# An antibody Fv against a bacterial S4 domain protein, one substitution at a time

A lysine projects from a helix of the target, a bacterial RNA-binding S4 domain-containing protein, and meets both chains of the starting antibody Fv. Each chain offers it a carboxylate, and a phenylalanine lies alongside. All structures and binding effects described here are inferred by computation, not observed in experiments.

Target sequence: MQFKLDGEEFITLQSLLKVAGLSDTGGGAKVAITGGEVKVDGEVELRRGKKIRAGQKVSFAGEEIEVLA

Starting design: VH: EVQLVESGAEVKKPGSSVKVSCKASGGSFRFSVFSWVRQAPGQGLEWMGGIAPLFGEINYAQKFQGRVTITADRSTSTVYMELSGLRSEDTAVYYCARSSLNIEDNDKALWGRGTLVTVSS VL: QSVLTQPPSASGTPGQRVTISCSGSSSNMGGYDVYWYQQLPGTAPKLLIYRGDKRPSGVPDRFSGSKSGTSASLAISGLRSEDEADYYCATADYDDADEVFGGGTKLTVL

The two are predicted to dock like this:
Amino acid sequence: MQFKLDGEEFITLQSLLKVAGLSDTGGGAKVAITGGEVKVDGEVELRRGKKIRAGQKVSFAGEEIEVLA
Amino acid sequence: EVQLVESGAEVKKPGSSVKVSCKASGGSFRFSVFSWVRQAPGQGLEWMGGIAPLFGEINYAQKFQGRVTITADRSTSTVYMELSGLRSEDTAVYYCARSSLNIEDNDKALWGRGTLVTVSS
Amino acid sequence: QSVLTQPPSASGTPGQRVTISCSGSSSNMGGYDVYWYQQLPGTAPKLLIYRGDKRPSGVPDRFSGSKSGTSASLAISGLRSEDEADYYCATADYDDADEVFGGGTKLTVL
Repeated sequence: MQFKLDGEEFITLQSLLKVAGLSDTGGGAKVAITGGEVKVDGEVELRRGKKIRAGQKVSFAGEEIEVLA
Repeated sequence: EVQLVESGAEVKKPGSSVKVSCKASGGSFRFSVFSWVRQAPGQGLEWMGGIAPLFGEINYAQKFQGRVTITADRSTSTVYMELSGLRSEDTAVYYCARSSLNIEDNDKALWGRGTLVTVSS
Repeated sequence: QSVLTQPPSASGTPGQRVTISCSGSSSNMGGYDVYWYQQLPGTAPKLLIYRGDKRPSGVPDRFSGSKSGTSASLAISGLRSEDEADYYCATADYDDADEVFGGGTKLTVL
């Protein structure tokens, strides 16, 4: 699946999981990230405020989000 | 830099409605969260509801459910709060507040100056 | 009624350290971030602390926050007369457009 930044520089990892439908709530996304369940560009990311930019890929629960400009 | 401009003070009769506007300039409207918070004279802050345009998410405090409507106009970067069935206890300053969905930018949370709504017969 | 509980008042003398508590529950602090606001008389609230312990630019480092479990605390060291104000804790999950406020604490500087 894809998310377009549409002129924004970045989106935080927490908000990305919610907007992509991989978490129903921001709090659920926070728990998943801090629990080590989320990868950014293949590496586990523990920071829910991690800035995700165009060209990066995020994986969680068997799904992948590609972030586009 | 984000700026919030709220509509001017209003005097309303009991039973009527008021619609307060909050125009945001600067920053990302899409990644904003707007809150409406009121403060009656000598009282604390009372959250009424909020809106997150990115998700189309609107949430209302239970106390105001059925009387308050919050809307956003993306083309003018303006958020509205309408409160119906006004009573004297609704006399308060009504604040809009803006925060960012991007939690690393939460340090830029900003409150408007407030709009005084006076309900008197 | 889901509320955050603050003492209604606090006081100190210039130079002292004062703490203001904020107690909640798992339902209004679990998954939510903690914020502190200062409201000087006759003005709109101003952000002092975000996400539990972080200060915005322009807020002096004598203001500090902490969170443990379902409680949060604001500390003001080196108390000054201009710190006389109302202080509110809040918790928010902005992705859900949801927020809870404490009842506020009136700080008097003696």

That lysine is K18. Binder residues carry the prefix VH or VL, target residues carry none, and numbering is sequential along each chain. Each step alters the template, meaning the best design so far.

## Step 1: VL D95→I

VL D95, in CDR-L3, hydrogen-bonds to Q14 and S15, rests against G26 and holds K18 through its backbone. Introducing isoleucine greatly improves predicted binding.

The backbone bond survives, and the new side chain lies against Q14, S15, K18 and G26. Covering this helical surface is probably worth more than hydrogen bonds made by a partly desolvated carboxylate. The substitution enters the template.

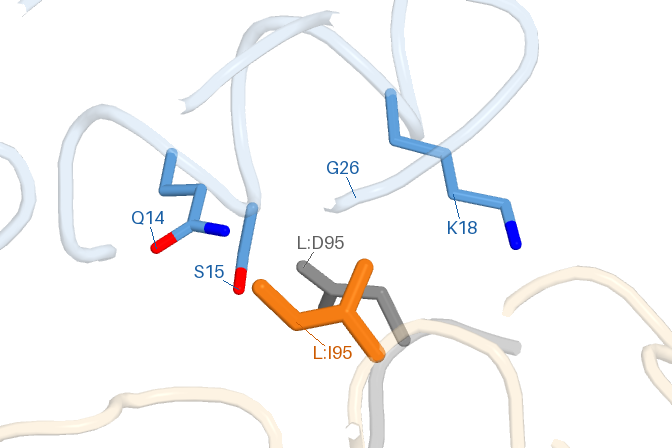
VL D95→I, with the old side chain gray, the new one orange, and target residues Q14, S15, K18 and G26 blue. Only one of the repeated predictions is pictured each time, with dashes for its possible hydrogen bonds; the text follows the consensus of the predictions, so the two can differ.

## Step 2: VL D96→L

Next door, VL D96 forms a salt bridge with K18, touches T25 and hydrogen-bonds to the G26 backbone. Leucine here is predicted to weaken binding sharply.

It finds no lasting partner, and VL I95 loses its backbone bond to K18. A new bond from VL D93 to the G26 backbone apparently cannot make up for the missing polar anchor. The aspartate stays.

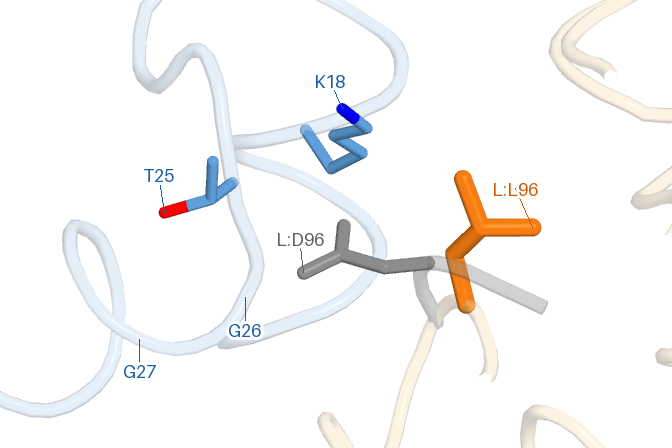
VL D96→L beside target K18, T25, G26 and G27.

## Step 3: VL N28→I

VL N28, in CDR-L1, has no persistent contact with the target. With isoleucine there, the modelled binder underperforms the template and is set aside.

Isoleucine does not engage the target either, so the contacts leave the loss unexplained.

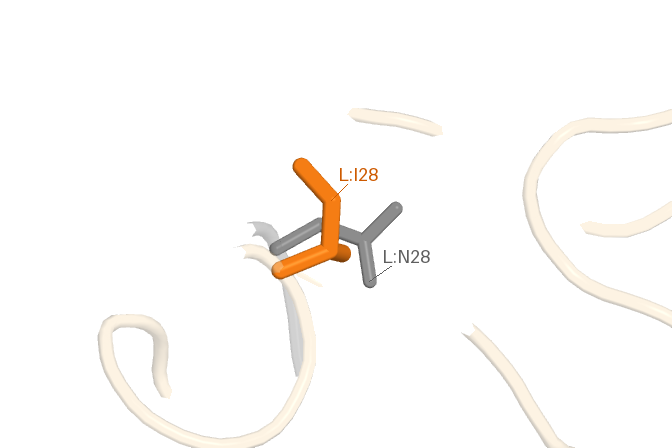
VL N28→I, with no target residue near enough to draw.

## Step 4: VL R51→P

VL R51, in CDR-L2, sits close to the like charge of target R48. For the proline variant, predicted affinity is lower than the template's.

The repulsive pairing is gone, but so is the contact of VH I103 with R48 and G49. Proline may disturb the loop arrangement that supports CDR-H3. The arginine is retained.

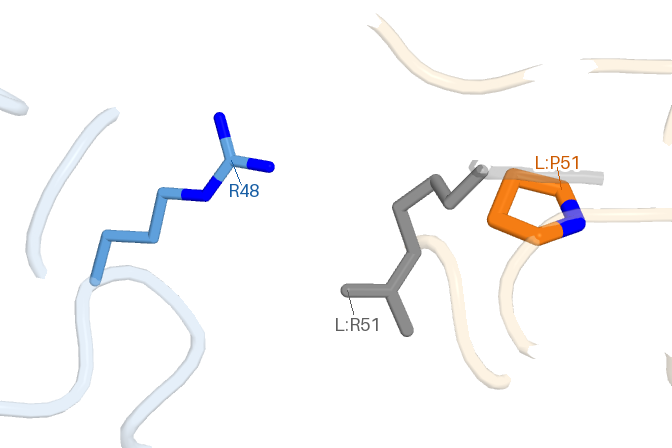
VL R51→P near target R48.

## Step 5: VL D98→R

VL D98 belongs to CDR-L3 but has no regular partner on the target. The arginine variant's predicted affinity rises above the template's, and the substitution is carried forward.

Arginine gains no stable contact. An effect on loop conformation or longer-range electrostatics is conceivable, but the interface offers no direct explanation.

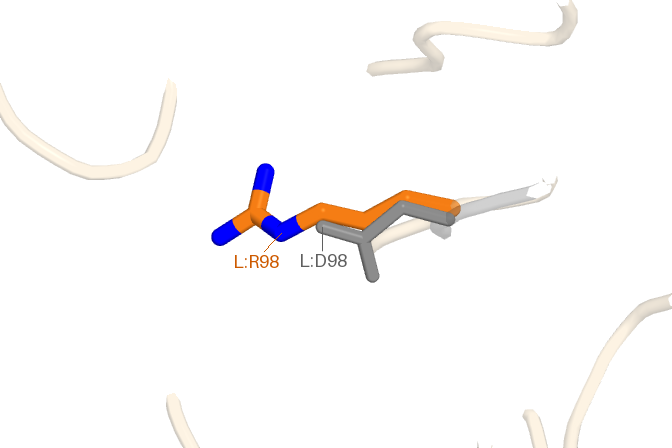
VL D98→R, with no target residue within drawing range.

## Step 6: VH N102→R

VH N102, in CDR-H3, fits against F10, I11 and T12, hydrogen-bonding to the backbones of F10 and T12 and to the T12 side chain. Placed here, arginine severely impairs computed binding.

It reaches E8 for a salt bridge and still touches F10 and T12, but the hydrogen bonds vanish. A long, positive side chain seems ill suited to this loop. The template is unchanged.

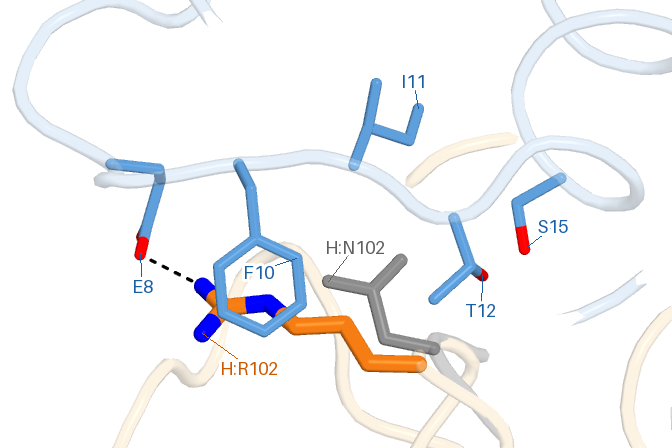
VH N102→R among target E8, F10, I11, T12 and S15.

## Step 7: VH E104→S

Further along CDR-H3, VH E104 leans on T12, G49 and K51. Serine is predicted to leave binding about the same.

It only grazes F10, T12 and K51, which suggests that the glutamate's contacts bring little net benefit. The template keeps glutamate.

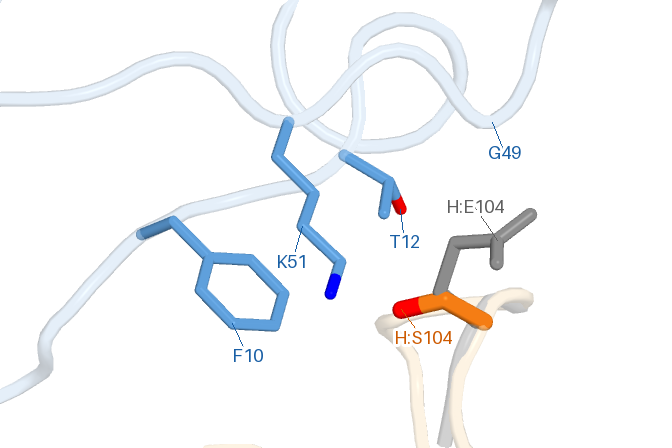
VH E104→S with target F10, T12, G49 and K51.

## Step 8: VL D96→L

Leucine now replaces VL D96 in a template carrying VL R98, where the aspartate still engages K18, T25 and G26. In the prediction, this binder falls far short of the template and is dropped.

Leucine merely brushes D24. Both the salt bridge and the VL I95 backbone bond to K18 disappear, probably accounting for the loss.

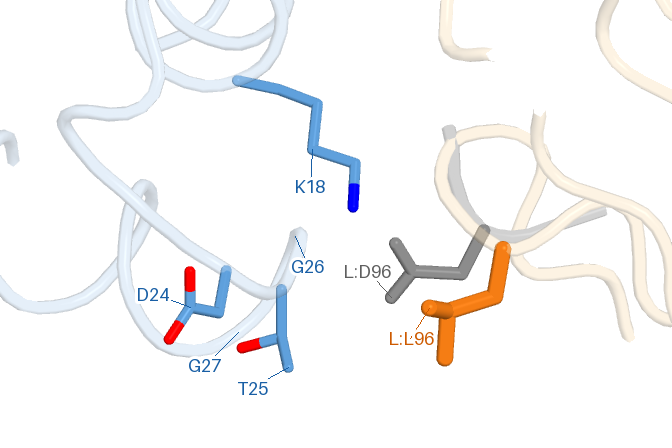
VL D96→L beside target K18, D24, T25, G26 and G27.

## Step 9: VH L54→V

VH L54, in CDR-H2, makes a hydrophobic contact with V19 on the target helix. With valine, expected affinity is much lower.

Shorter by a carbon and branched nearer the backbone, valine scarcely reaches V19. Reach appears to matter as well as hydrophobicity, and leucine stays.

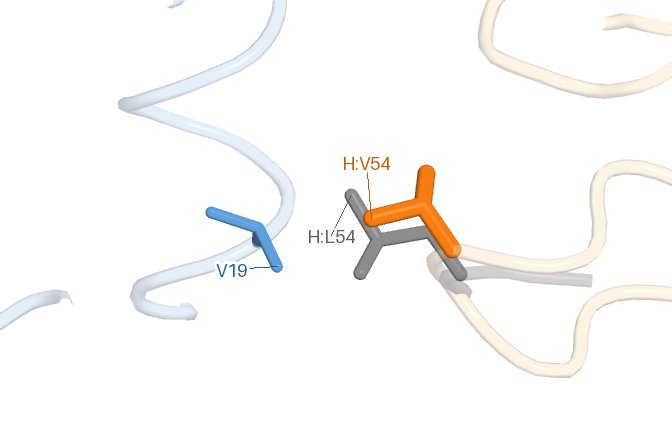
VH L54→V opposite target V19.

## Step 10: VL D93→G

VL D93, in CDR-L3, makes only glancing contact with G26 and G27. The glycine variant's computed affinity sinks below the template's, so it is not kept.

Glycine has no hold on the target, and VL I95 loses contact with S15. The aspartate may help shape the loop, or glycine may make it too flexible.

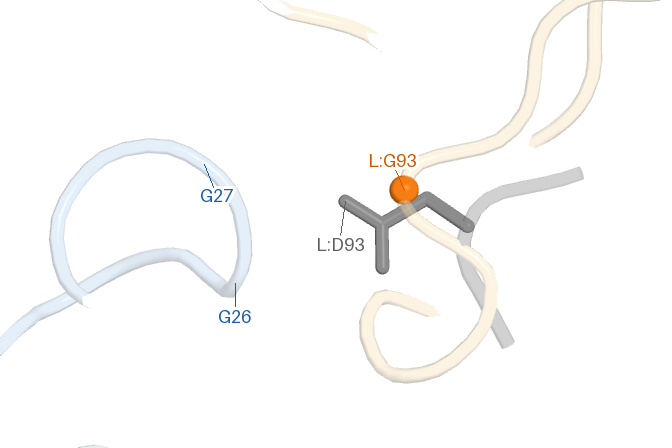
VL D93→G near target G26 and G27.

## Step 11: VH R30→S

From CDR-H1, VH R30 hydrogen-bonds to the backbones of K4 and L5, where a target strand runs into a loop. Introducing serine impairs predicted binding.

Those bonds go and nothing replaces them, presumably because a small hydroxyl side chain cannot span the gap. Arginine remains.

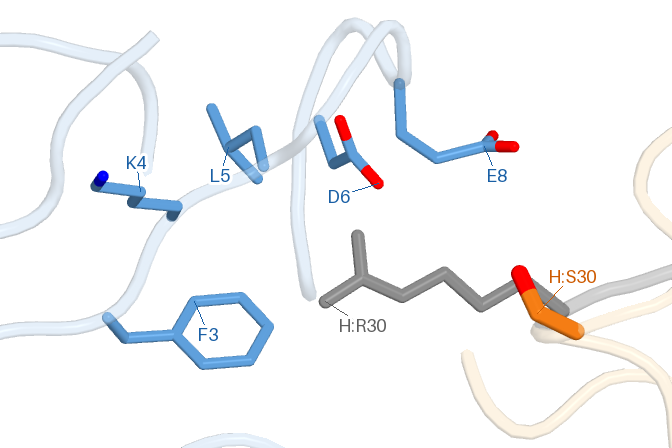
VH R30→S alongside target F3, K4, L5, D6 and E8.

## Step 12: VH F31→V

The adjacent VH F31 sets its ring against F3, E8 and I11. Valine is predicted to weaken binding and is not adopted.

Only the E8 contact persists. The likely cost is leaving the hydrophobic pair F3 and I11 less well covered.

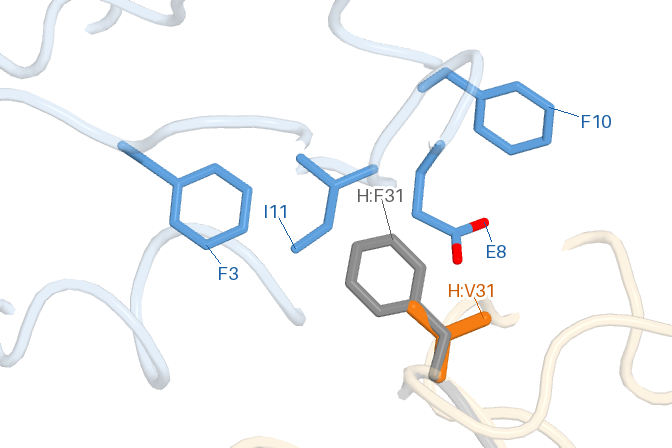
VH F31→V with target F3, E8, F10 and I11.

## Step 13: VH E104→H

Histidine takes the place of VH E104, beside T12, G49 and K51. The modelled binder performs much like the template, which stays as it is.

Histidine hydrogen-bonds to the G49 backbone and touches K51. Since glutamate, serine and histidine fare alike with different contacts, the position looks permissive.

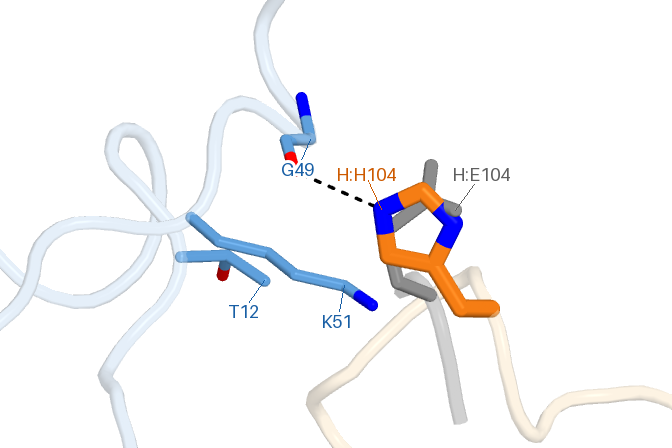
VH E104→H with target T12, G49 and K51.

## Step 14: VL I95→D

VL I95, which covers Q14, S15, K18 and G26, reverts to the starting aspartate. Predicted affinity is lower than the template's.

The hydrogen bonds to Q14 and S15 return and the backbone bond to K18 holds, but close packing with S15 and K18 is lost. This again suggests that nonpolar coverage counts for more here, and isoleucine is kept.

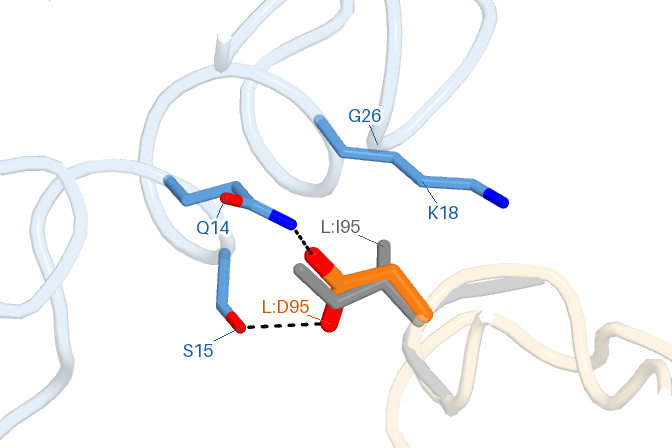
VL I95→D against target Q14, S15, K18 and G26.

## Step 15: VH N102→D

VH N102, hydrogen-bonded to F10 and T12 and touching I11, becomes aspartate, similar in size but negatively charged. The variant's expected affinity climbs above the template's.

Aspartate gives up those hydrogen bonds, stays against F10 and forms a salt bridge with K51. That charge pairing probably drives the gain, and the nearby lysine may also help explain arginine's poor showing. VH D102 joins the template.

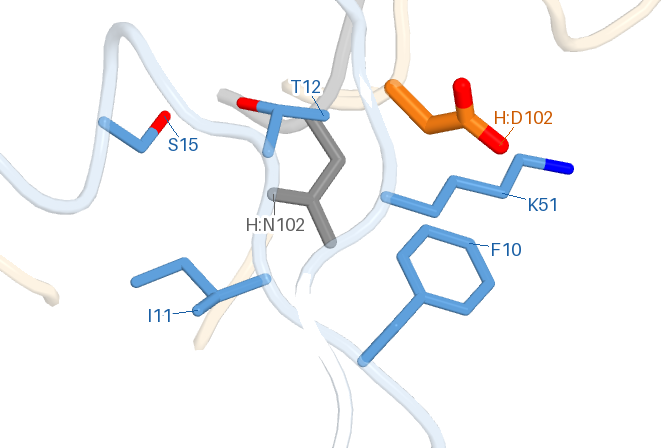
VH N102→D among target F10, I11, T12, S15 and K51.

## Step 16: VL D96→L

With VH D102 in place, VL D96 retains its contacts with K18, T25 and G26. Leucine in this background greatly impairs modelled binding and is discarded.

It does settle against T25, as does VL I95, and VL D93 bonds to the G26 backbone. These contacts seem a poor exchange for the salt bridge and the VL I95 backbone bond to K18, both lost again.

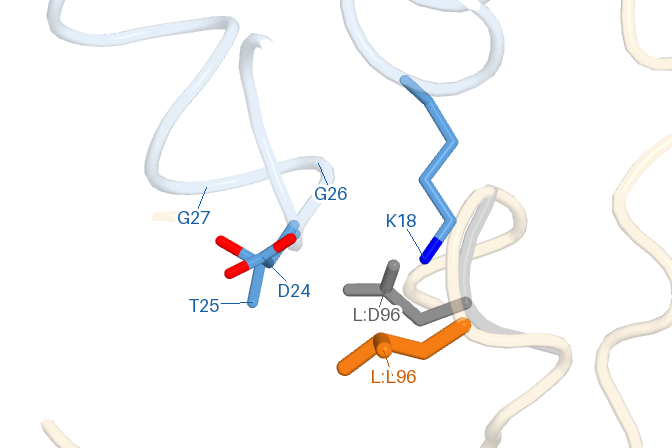
VL D96→L with target K18, D24, T25, G26 and G27.

## Step 17: VH F31→H

VH F31, lying against F3, E8 and I11, is exchanged for the smaller, more polar ring of histidine. This is predicted to weaken binding substantially.

Histidine keeps E8 and I11 but loses F3. VH L54 also parts from F3, and VH R30 loses its bond to the K4 backbone. Phenylalanine, which is retained, probably helps seat both CDR-H1 and CDR-H2.

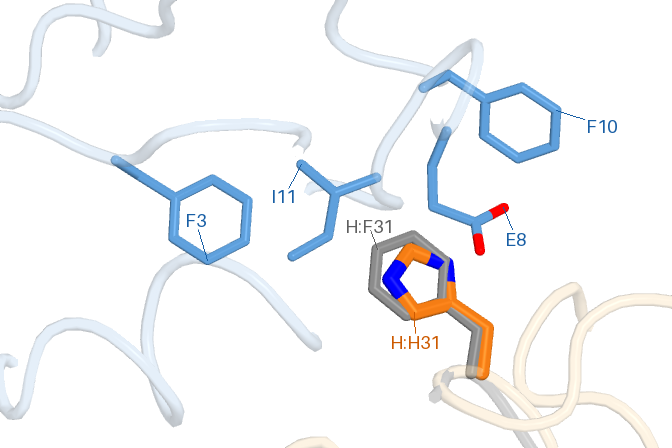
VH F31→H with target F3, E8, F10 and I11.

## Step 18: VL D96→S

Small, polar serine replaces VL D96, the partner of K18, T25 and G26. The binder underperforms the template in the prediction, and aspartate stays.

Serine only skims D24 and T25. VL D93 gains a bond to the G26 backbone, while VL I95 picks up T25 but loses its backbone bond to K18. Polarity alone appears insufficient without the carboxylate's charge and reach.

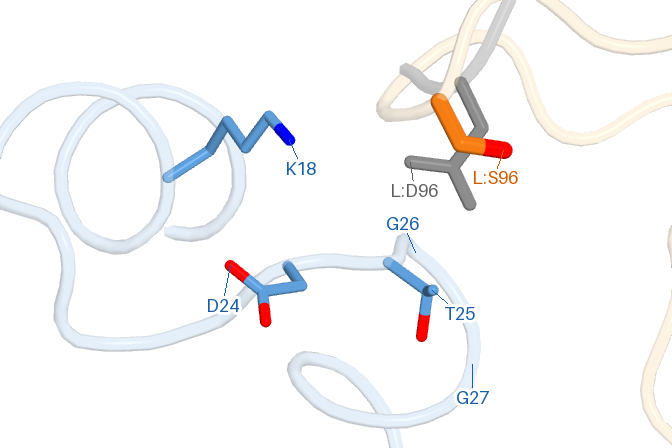
VL D96→S beside target K18, D24, T25, G26 and G27.

## The design with VL D95→I, VL D98→R and VH N102→D

The best design carries these three substitutions. It is predicted to bind far better than the start, and its interface is modelled with confidence.

Final design: VH: EVQLVESGAEVKKPGSSVKVSCKASGGSFRFSVFSWVRQAPGQGLEWMGGIAPLFGEINYAQKFQGRVTITADRSTSTVYMELSGLRSEDTAVYYCARSSLDIEDNDKALWGRGTLVTVSS VL: QSVLTQPPSASGTPGQRVTISCSGSSSNMGGYDVYWYQQLPGTAPKLLIYRGDKRPSGVPDRFSGSKSGTSASLAISGLRSEDEADYYCATADYIDAREVFGGGTKLTVL

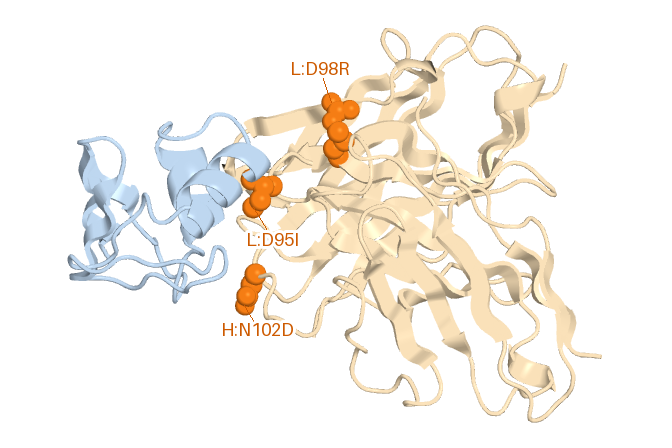
The whole final complex, with the target pale blue, the binder pale orange and the side chains that differ from the start as orange spheres.

## What this target wants from a binder

Around K18, the predictions favor a carboxylate flanked by nonpolar side chains: aspartate at VL 96 for the salt bridge, isoleucine at VL 95 over Q14 and S15, and leucine at VH 54 to reach V19. Near the target's N-terminus, they favor phenylalanine at VH 31 against F3 and I11, and arginine at VH 30 to reach the backbone. At VH 102, a short acid facing K51 does best.

VH S28, VH F55, VH E57, VH I103 and VL D33 also contact the target, but their preferences are untested. VH 104 tolerates varied side chains. Despite making little or no direct contact, VL N28, VL D93 and VL R98 are preferred to the alternatives tried.

The predictions argue against removing the charge at VL 96, shortening VH R30 or VH L54, making VH F31 smaller or more polar, placing arginine at VH 102, or relieving the like-charge pairing at VL 51 with proline.